Designing a minibinder against ribosomal protein bS6

The target was small ribosomal subunit protein bS6 from Verrucomicrobiota.

Target sequence: MHTKTYKASFILDTHNYNQPTETIIERLKTVITSIQGEILNVLDMGDKALSRVTKQKFTSGRYVQIDIKGPGSIPQVLKEKLRLDKTINRILIETI

Starting binder: SEEEVRLPFYSPDIPPGELEIIIRRDRNGIYRLYVRRRGRERYIAESRSHPNIIILALQWLKQQ

Predicted complex (target, then binder):
């Protein structure tokens, strides 16, 4: 059995879909555990104004990080499971 | 020497395989964010903070 540890970083769209951050986080946890992921930590980083990374106008969002222990399939399956959830705006996954 | 990772990501506005998110850490501890597209690499940002460079990557993805 090969497990890895990941840090999944999310931008949540709490405003356009009128869902509290806590509701979205609980749904993320449910999805993660449904694909054999163990939640090690959840960090709600709050609303952040986007830094200017380019000359483009930035937008804000709610930022959450979840540490996950699980199989090597986590990055692919998590993205597949969440692509239809409009409250999950962006996902970035690190192996740590 | 420089460490490099390519990071899996999801964005509704970017087709799978169209680009890569790359983070490099130099020996002074500076993280630099690059995007590679069609064989060309573009510098985006840098930070001494790993959490911050991840936030910058997410922000860049959202702006696309």
């Amino acid at each position: 059995m090969h497990t890895k540890t990941y840090k999944a970083s999310f931008i949540l769209d709490t405003h356009n879909y009128n869902q509290p951050t806590e509701t979205i986080i609980e749904r993320l946890k449910t999805v993660i555990t449904s694909i054999q992921g163990e939640i090690l930590n959840v960090l709600d980083m709050g609303d952040k104004a986007l830094s200017r990374v380019t000359k483009q106008k930035f937008t804000s969002g709610r930022y959450v990080q979840i540490d996950i222990k699980g199989p090597g399939s986590i990055p692919q399956v998590l993205k597949e499971k969440l692509r239809l959830d409009k409250t999950i705006n962006r996902i970035l996954i690190e192996t740590i | 020497s420089e460490e490099e990772v390519r990071l899996p990501f999801y964005s509704p506005d970017i087709p799978p395989g169209e680009l890569e998110i790359i983070i490099r850490r130099d020996r002074n501890g500076i993280y630099r964010l690059y995007v590679r597209r069609r064989g060309r690499e573009r510098y985006i940002a840098e930070s001494r903070s790993h959490p911050n460079i991840i936030i910058l990557a997410l922000q860049w993805l959202k702006q696309q």

All structures and outcomes here were computed, and none was confirmed by experiment.

1. The first mutant combined Q59M and K62R, and its predicted binding was weaker than that of the starting design, the initial parent. In the parent's helix, Gln59 lay against target Leu50 and Tyr63, while Lys62 touched target Ile11 and hydrogen-bonded to Asn89 and Arg90. The mutant could not be placed reliably, and the two edits' effects could not be separated.

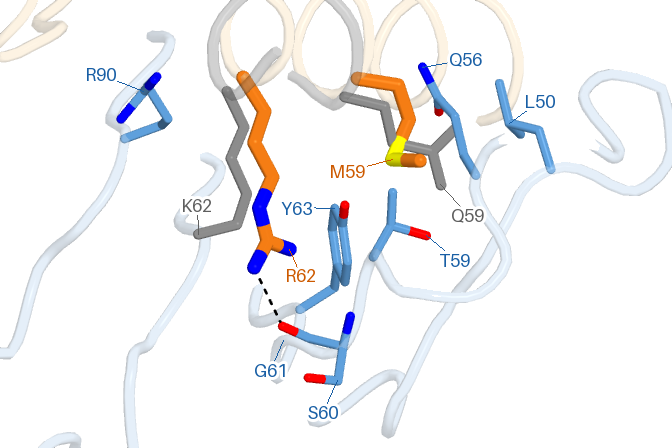
Q59M and K62R near target Leu50, Tyr63 and Arg90, with old side chains gray, new ones orange and target residues blue. Each close-up shows one of several predicted models, with close polar atoms joined by dashes; the description keeps to bonds found in a majority of the models.

2. P8S, in the binder's first strand, left predicted affinity about level. Serine kept the backbone hydrogen bond to target Ile93 but traded proline's packing against Pro75 and Ile93 for a hydrogen bond to Lys79. Binder Ile54 also lost touch with target Glu94. Gains and losses may have cancelled, and the parent was kept.

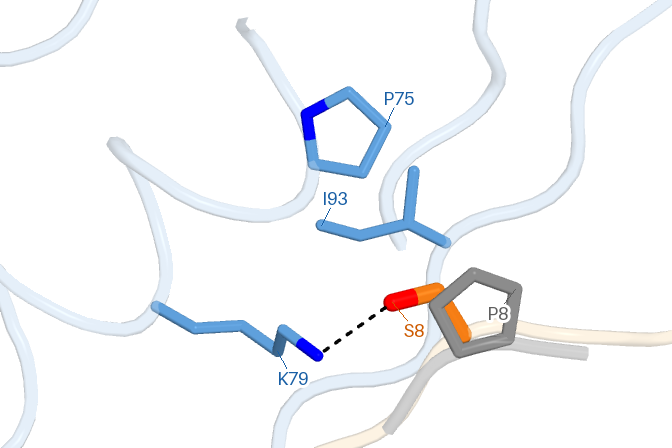
P8S beside target Pro75, Lys79 and Ile93.

3. With K62I, predicted affinity fell, and the model found no dependable placement for the binder. Isoleucine is short, branched and nonpolar, so it probably could not replace lysine's reach and its hydrogen bond to target Asn89.

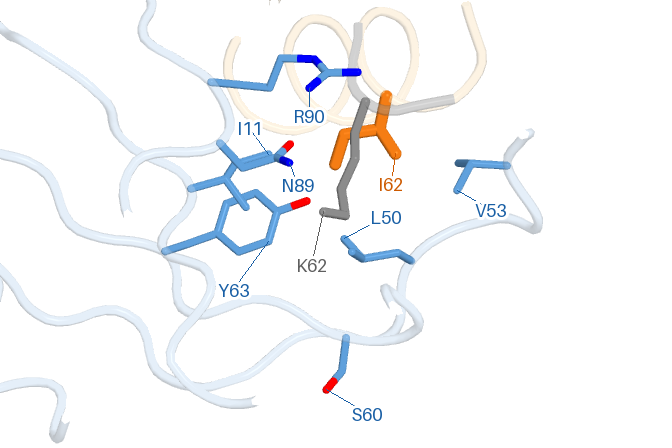
K62I with target Ile11, Asn89 and Arg90.

4. I54W made predicted binding much weaker. Ile54, on the binder's helix, had rested on target Leu92 and Glu94. The mutant's binding mode was uncertain, but an indole may simply have been too large for the space between the helix and the target's sheet.

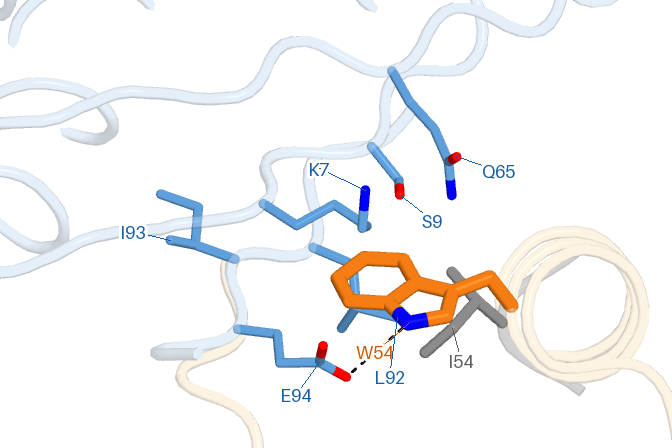
I54W near target Leu92 and Glu94.

5. Predicted affinity fell sharply for the pair S11D and D13E. Both positions lie in the binder loop that held target Arg90, Ser11 through a hydrogen bond and Asp13 through a salt bridge. Extra negative charge might seem to suit an arginine, yet no convincing complex emerged. The loop's geometry may have mattered more than its charge, though either edit could have been responsible.

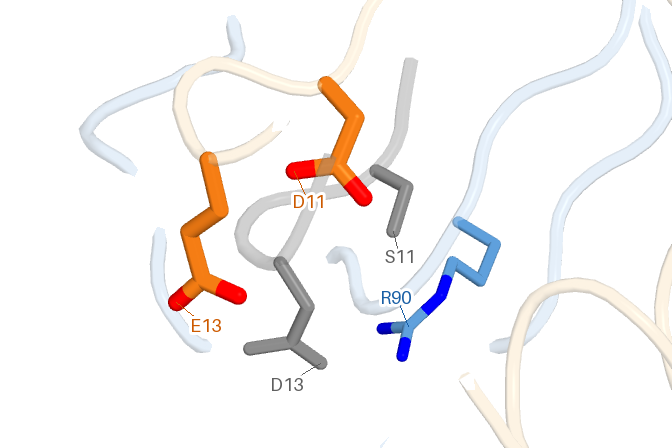
S11D and D13E near target Arg90, with the mutant laid onto the parent's pose.

6. Y10I weakened predicted binding and left the binder's placement in doubt. Tyr10, in the first strand, had paired its backbone with target Ile91, packed against Lys79, Arg83 and Ile91, and hydrogen-bonded to the Arg83 backbone. Isoleucine suits a strand, but presumably lacked the ring's breadth and the hydroxyl's reach.

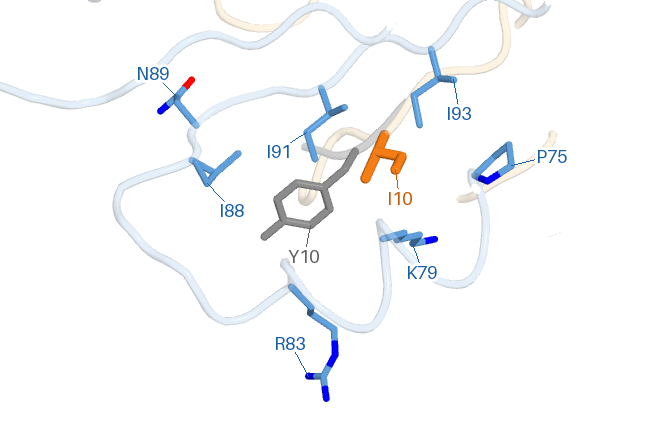
Y10I among target Lys79, Arg83 and Ile91.

7. Predicted affinity rose with V5S, and this mutant became the parent. Neither valine nor serine at this first-strand position made a persistent contact with the target, although binder Phe9 now packed against target Leu92. The effect may have been indirect, since contacts at the edited site did not explain it.

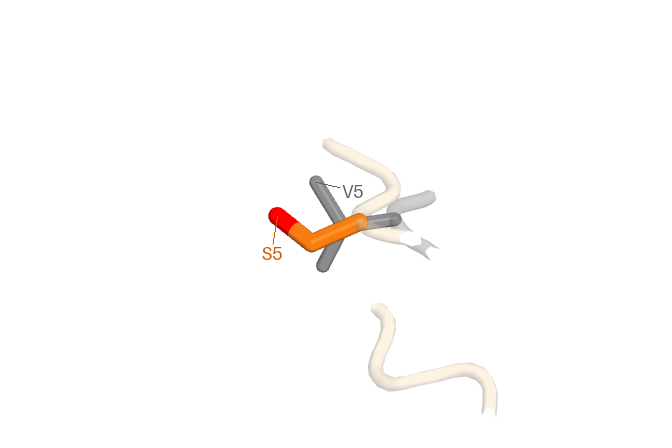
V5S, with no target residue close enough to be drawn.

8. K62Y made little difference to predicted binding, and lysine stayed. Tyrosine kept contact with target Arg90 but left Ile11 for Leu50, Gln56 and Phe58, hydrogen-bonding to the last two. Meanwhile binder Leu56, Leu58 and Gln59 lost packing against target Val53, Arg90 and Leu50, respectively. A long side chain with a polar tip seemed acceptable here, but its new contacts brought no net gain.

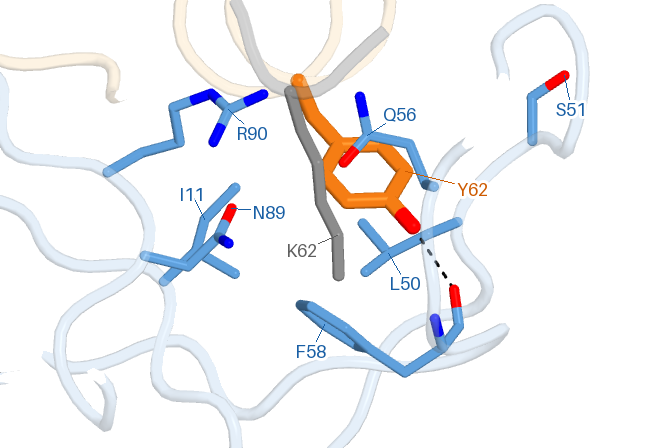
K62Y with target Leu50, Gln56, Phe58 and Arg90.

9. S11L caused a large fall in predicted affinity, with no trustworthy model of the complex. Leucine removed the hydroxyl at the binder's hydrogen bond to target Arg90 and added bulk to the loop, either of which could have disturbed its hold on the arginine.

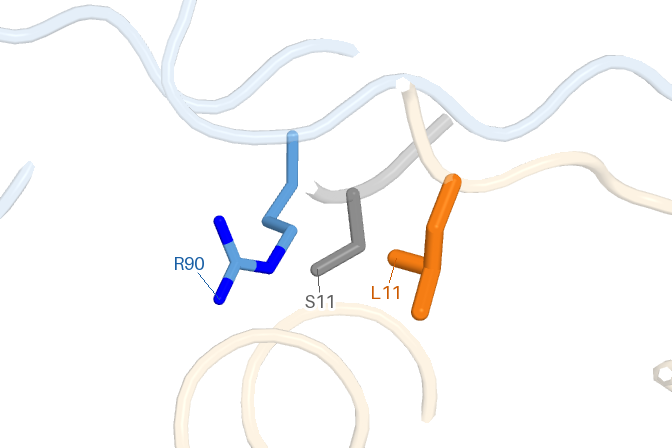
S11L next to target Arg90.

10. Predicted binding was far weaker after L58A, and the binder no longer docked convincingly. Leu58 had reached from the helix to target Ser9, Ile11, Tyr63, Arg90 and Leu92. Alanine's methyl group probably left this largely hydrophobic patch on the sheet unfilled.

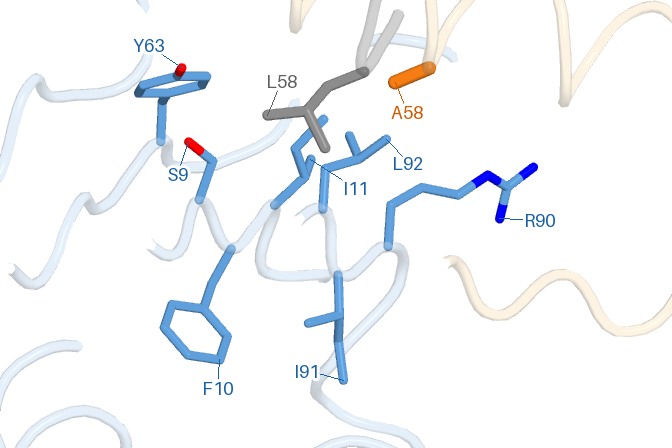
L58A over target Ser9, Ile11, Tyr63, Arg90 and Leu92.

11. E3Y gave stronger predicted binding and was carried forward alongside V5S. Glu3, early in the binder's first strand, had made no lasting target contact, whereas tyrosine hydrogen-bonded to target Glu94. Replacing an acid with a neutral donor near that carboxylate plausibly helped. Elsewhere, binder Lys62 regained its hydrogen bond to target Asn89, and binder Leu56 lost contact with target Val53.

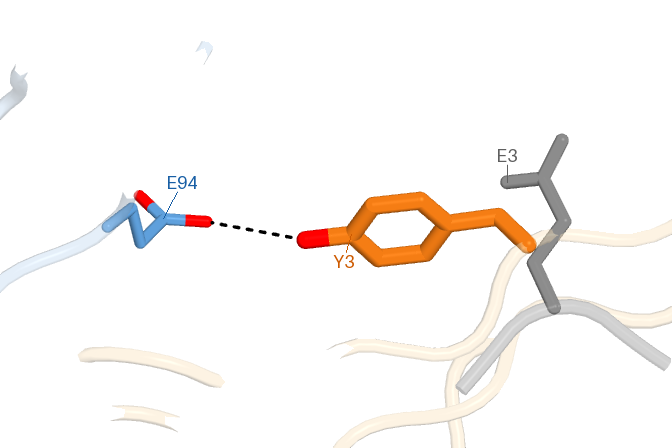
E3Y beside target Glu94.

12. Together, H50K and K62R lowered predicted affinity steeply. In the binder's helix, Lys50 formed a salt bridge with target Glu94, replacing histidine's hydrogen bond and packing. Arg62 still touched target Ile11 and Arg90, but hydrogen-bonded to the Ser60 backbone instead of Asn89. These modest changes did not readily explain so large a loss. K62R had now appeared in two mutants with weaker predicted binding, though never alone.

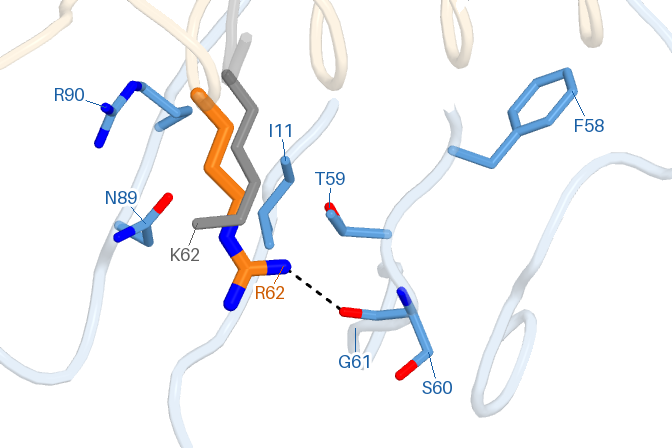
K62R with target Ile11, Ser60, Asn89 and Arg90.

13. For P12Y, predicted binding was much weaker. Pro12, in the binder's loop, had packed against target Arg90, while tyrosine found no stable partner. Binder Leu61 picked up packing against that arginine, but binder Pro8 lost target Pro75. Proline's rigidity may have helped position its neighbours Ser11 and Asp13.

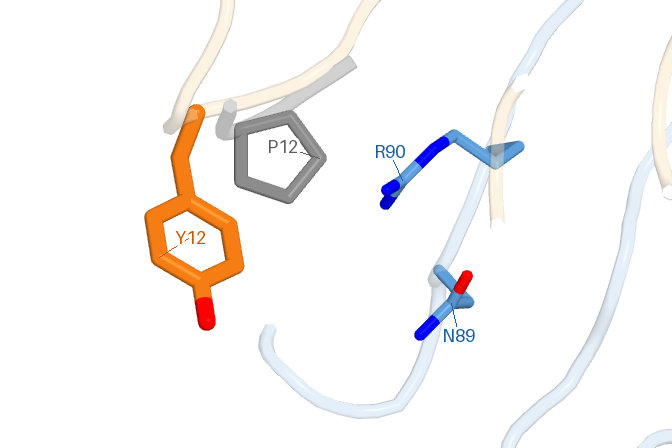
P12Y near target Asn89 and Arg90.

14. S11Q also sent predicted affinity far below the parent's, leaving the complex poorly defined. Glutamine can form hydrogen bonds, so polarity alone was apparently insufficient beside target Arg90. Taken with the leucine mutant and, less directly, the aspartate one, this suggested that the binder's loop needed serine's small size or exact geometry.

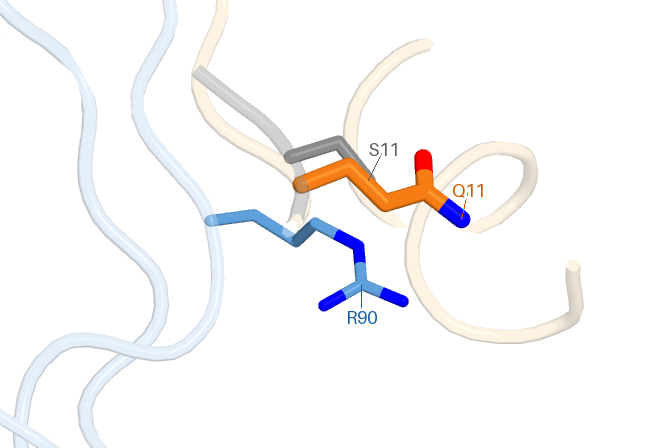
S11Q next to target Arg90.

15. Predicted affinity was essentially unchanged by I21V, which was not kept. In the binder's second strand, Ile21 had only grazed target Leu92, and valine packed against it. Binder Leu7 gained contact with target Ile93, and binder Gln59 a hydrogen bond to target Ser51. Either branched hydrophobic residue seemed adequate here.

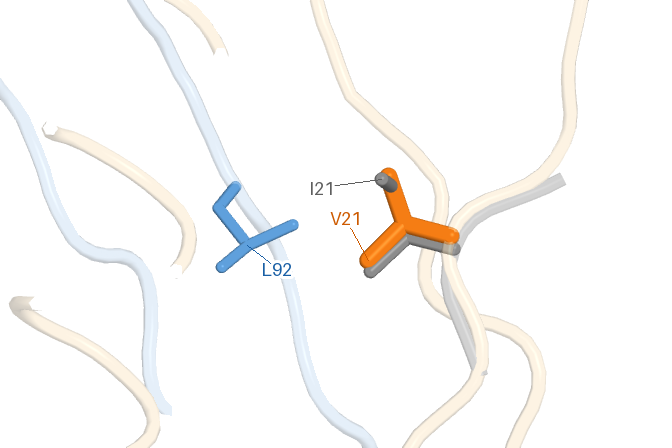
I21V beside target Leu92.

16. Q59R led to weaker predicted binding. In this parent, Gln59 hydrogen-bonded from the helix to the backbone of target Ala49. Arginine gave that up and lay against Gln56, while binder Leu7 gained contact with target Ile93. The lost bond may have mattered, as may adding positive charge near a target loop already carrying lysines and an arginine.

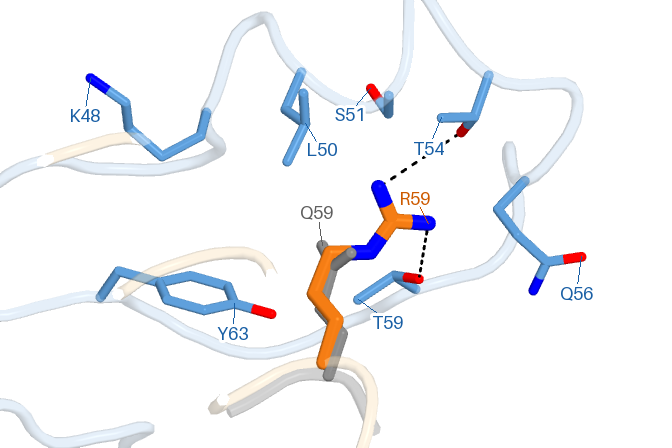
Q59R among target Lys48, Leu50, Gln56 and Tyr63.

17. With Y10D, predicted affinity fell a long way. Aspartate kept none of tyrosine's contacts with target Lys79, Arg83 and Ile91. The binder's strand also shifted: Pro8 left target Pro75 and Ile93 for a hydrogen bond to Lys79, and Phe9 moved from target Leu92 to Arg90. As with isoleucine, the likely problem was the missing aromatic ring, and an acid did not compensate despite the basic target residues at this site.

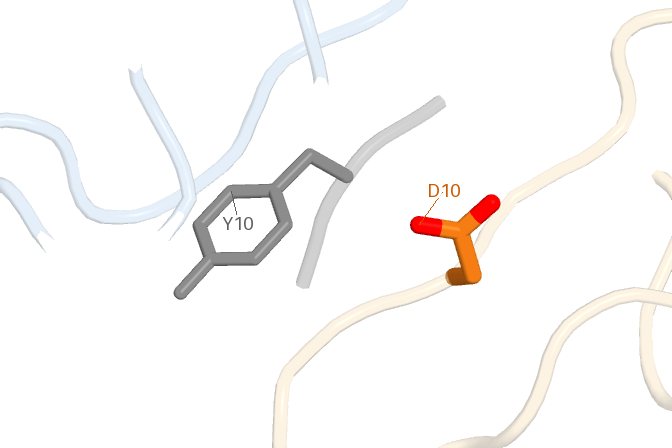
Y10D, with the parent laid onto the new pose and no target residue close enough to be drawn.

18. Combining P8S with P51I made predicted binding much stronger, and both edits were kept. Ser8 again hydrogen-bonded to target Lys79 and preserved the backbone pairing with Ile93, giving up contact with Pro75. In the helix, Pro51 had made no consistent contact, and isoleucine only brushed target Leu43, Met45 and Gln65. Binder Ser5 now packed against and hydrogen-bonded to target Glu94, and binder Leu7 gained contact with target Ile93. P8S alone had been neutral, which hinted at a role for P51I, but that was in an earlier parent, so neither edit could take sole credit.

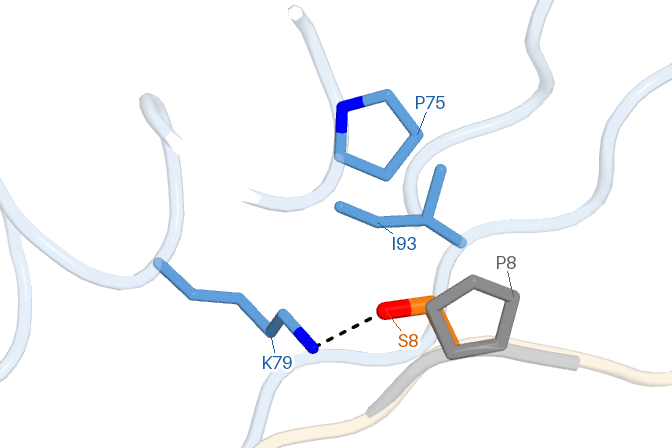
P8S with target Pro75, Lys79 and Ile93.

This last mutant was the best overall. It carried E3Y, V5S, P8S and P51I, had a confidently modelled interface, and was predicted to bind far more strongly than the starting design.

Final binder: SEYESRLSFYSPDIPPGELEIIIRRDRNGIYRLYVRRRGRERYIAESRSHINIIILALQWLKQQ

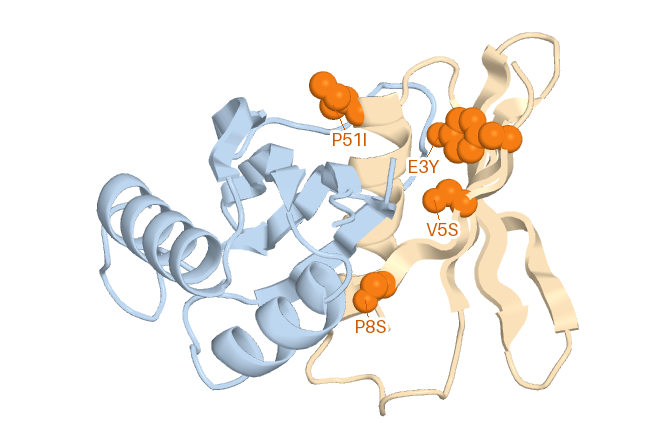
The final complex, with the target pale blue, the binder pale orange and side chains that differ from the start as orange spheres.

Against this target, the predictions favored a binder strand paired with target Ile91 and Ile93, with an aromatic residue at binder position 10 lying against target Lys79 and Arg83. They favored Ser11, Pro12 and Asp13 in the binder's loop around target Arg90. The target's sheet was best covered by hydrophobic side chains, with binder Leu58 over Ile11, Tyr63 and Leu92, supported by binder Leu7, Phe9, Ile21 and Ile54 around Leu92 and binder Ile55 on Met45. Binder position 62 accepted lysine or tyrosine, both long and polar at the tip.

The predicted gains came from edits at the margins of this interface. In the best design, the binder's Tyr3, Ser5 and His50 offered hydrogen bonds to target Glu94, Ser8 reached target Lys79, and Ile51 sat at the edge of the hydrophobic patch. The predictions argued against enlarging binder Ser11 or Ile54, shrinking Leu58, replacing Tyr10 or Pro12, and placing isoleucine at 62 or arginine at 59. Adding a charge to complement the target brought no predicted gain in any mutant that carried one.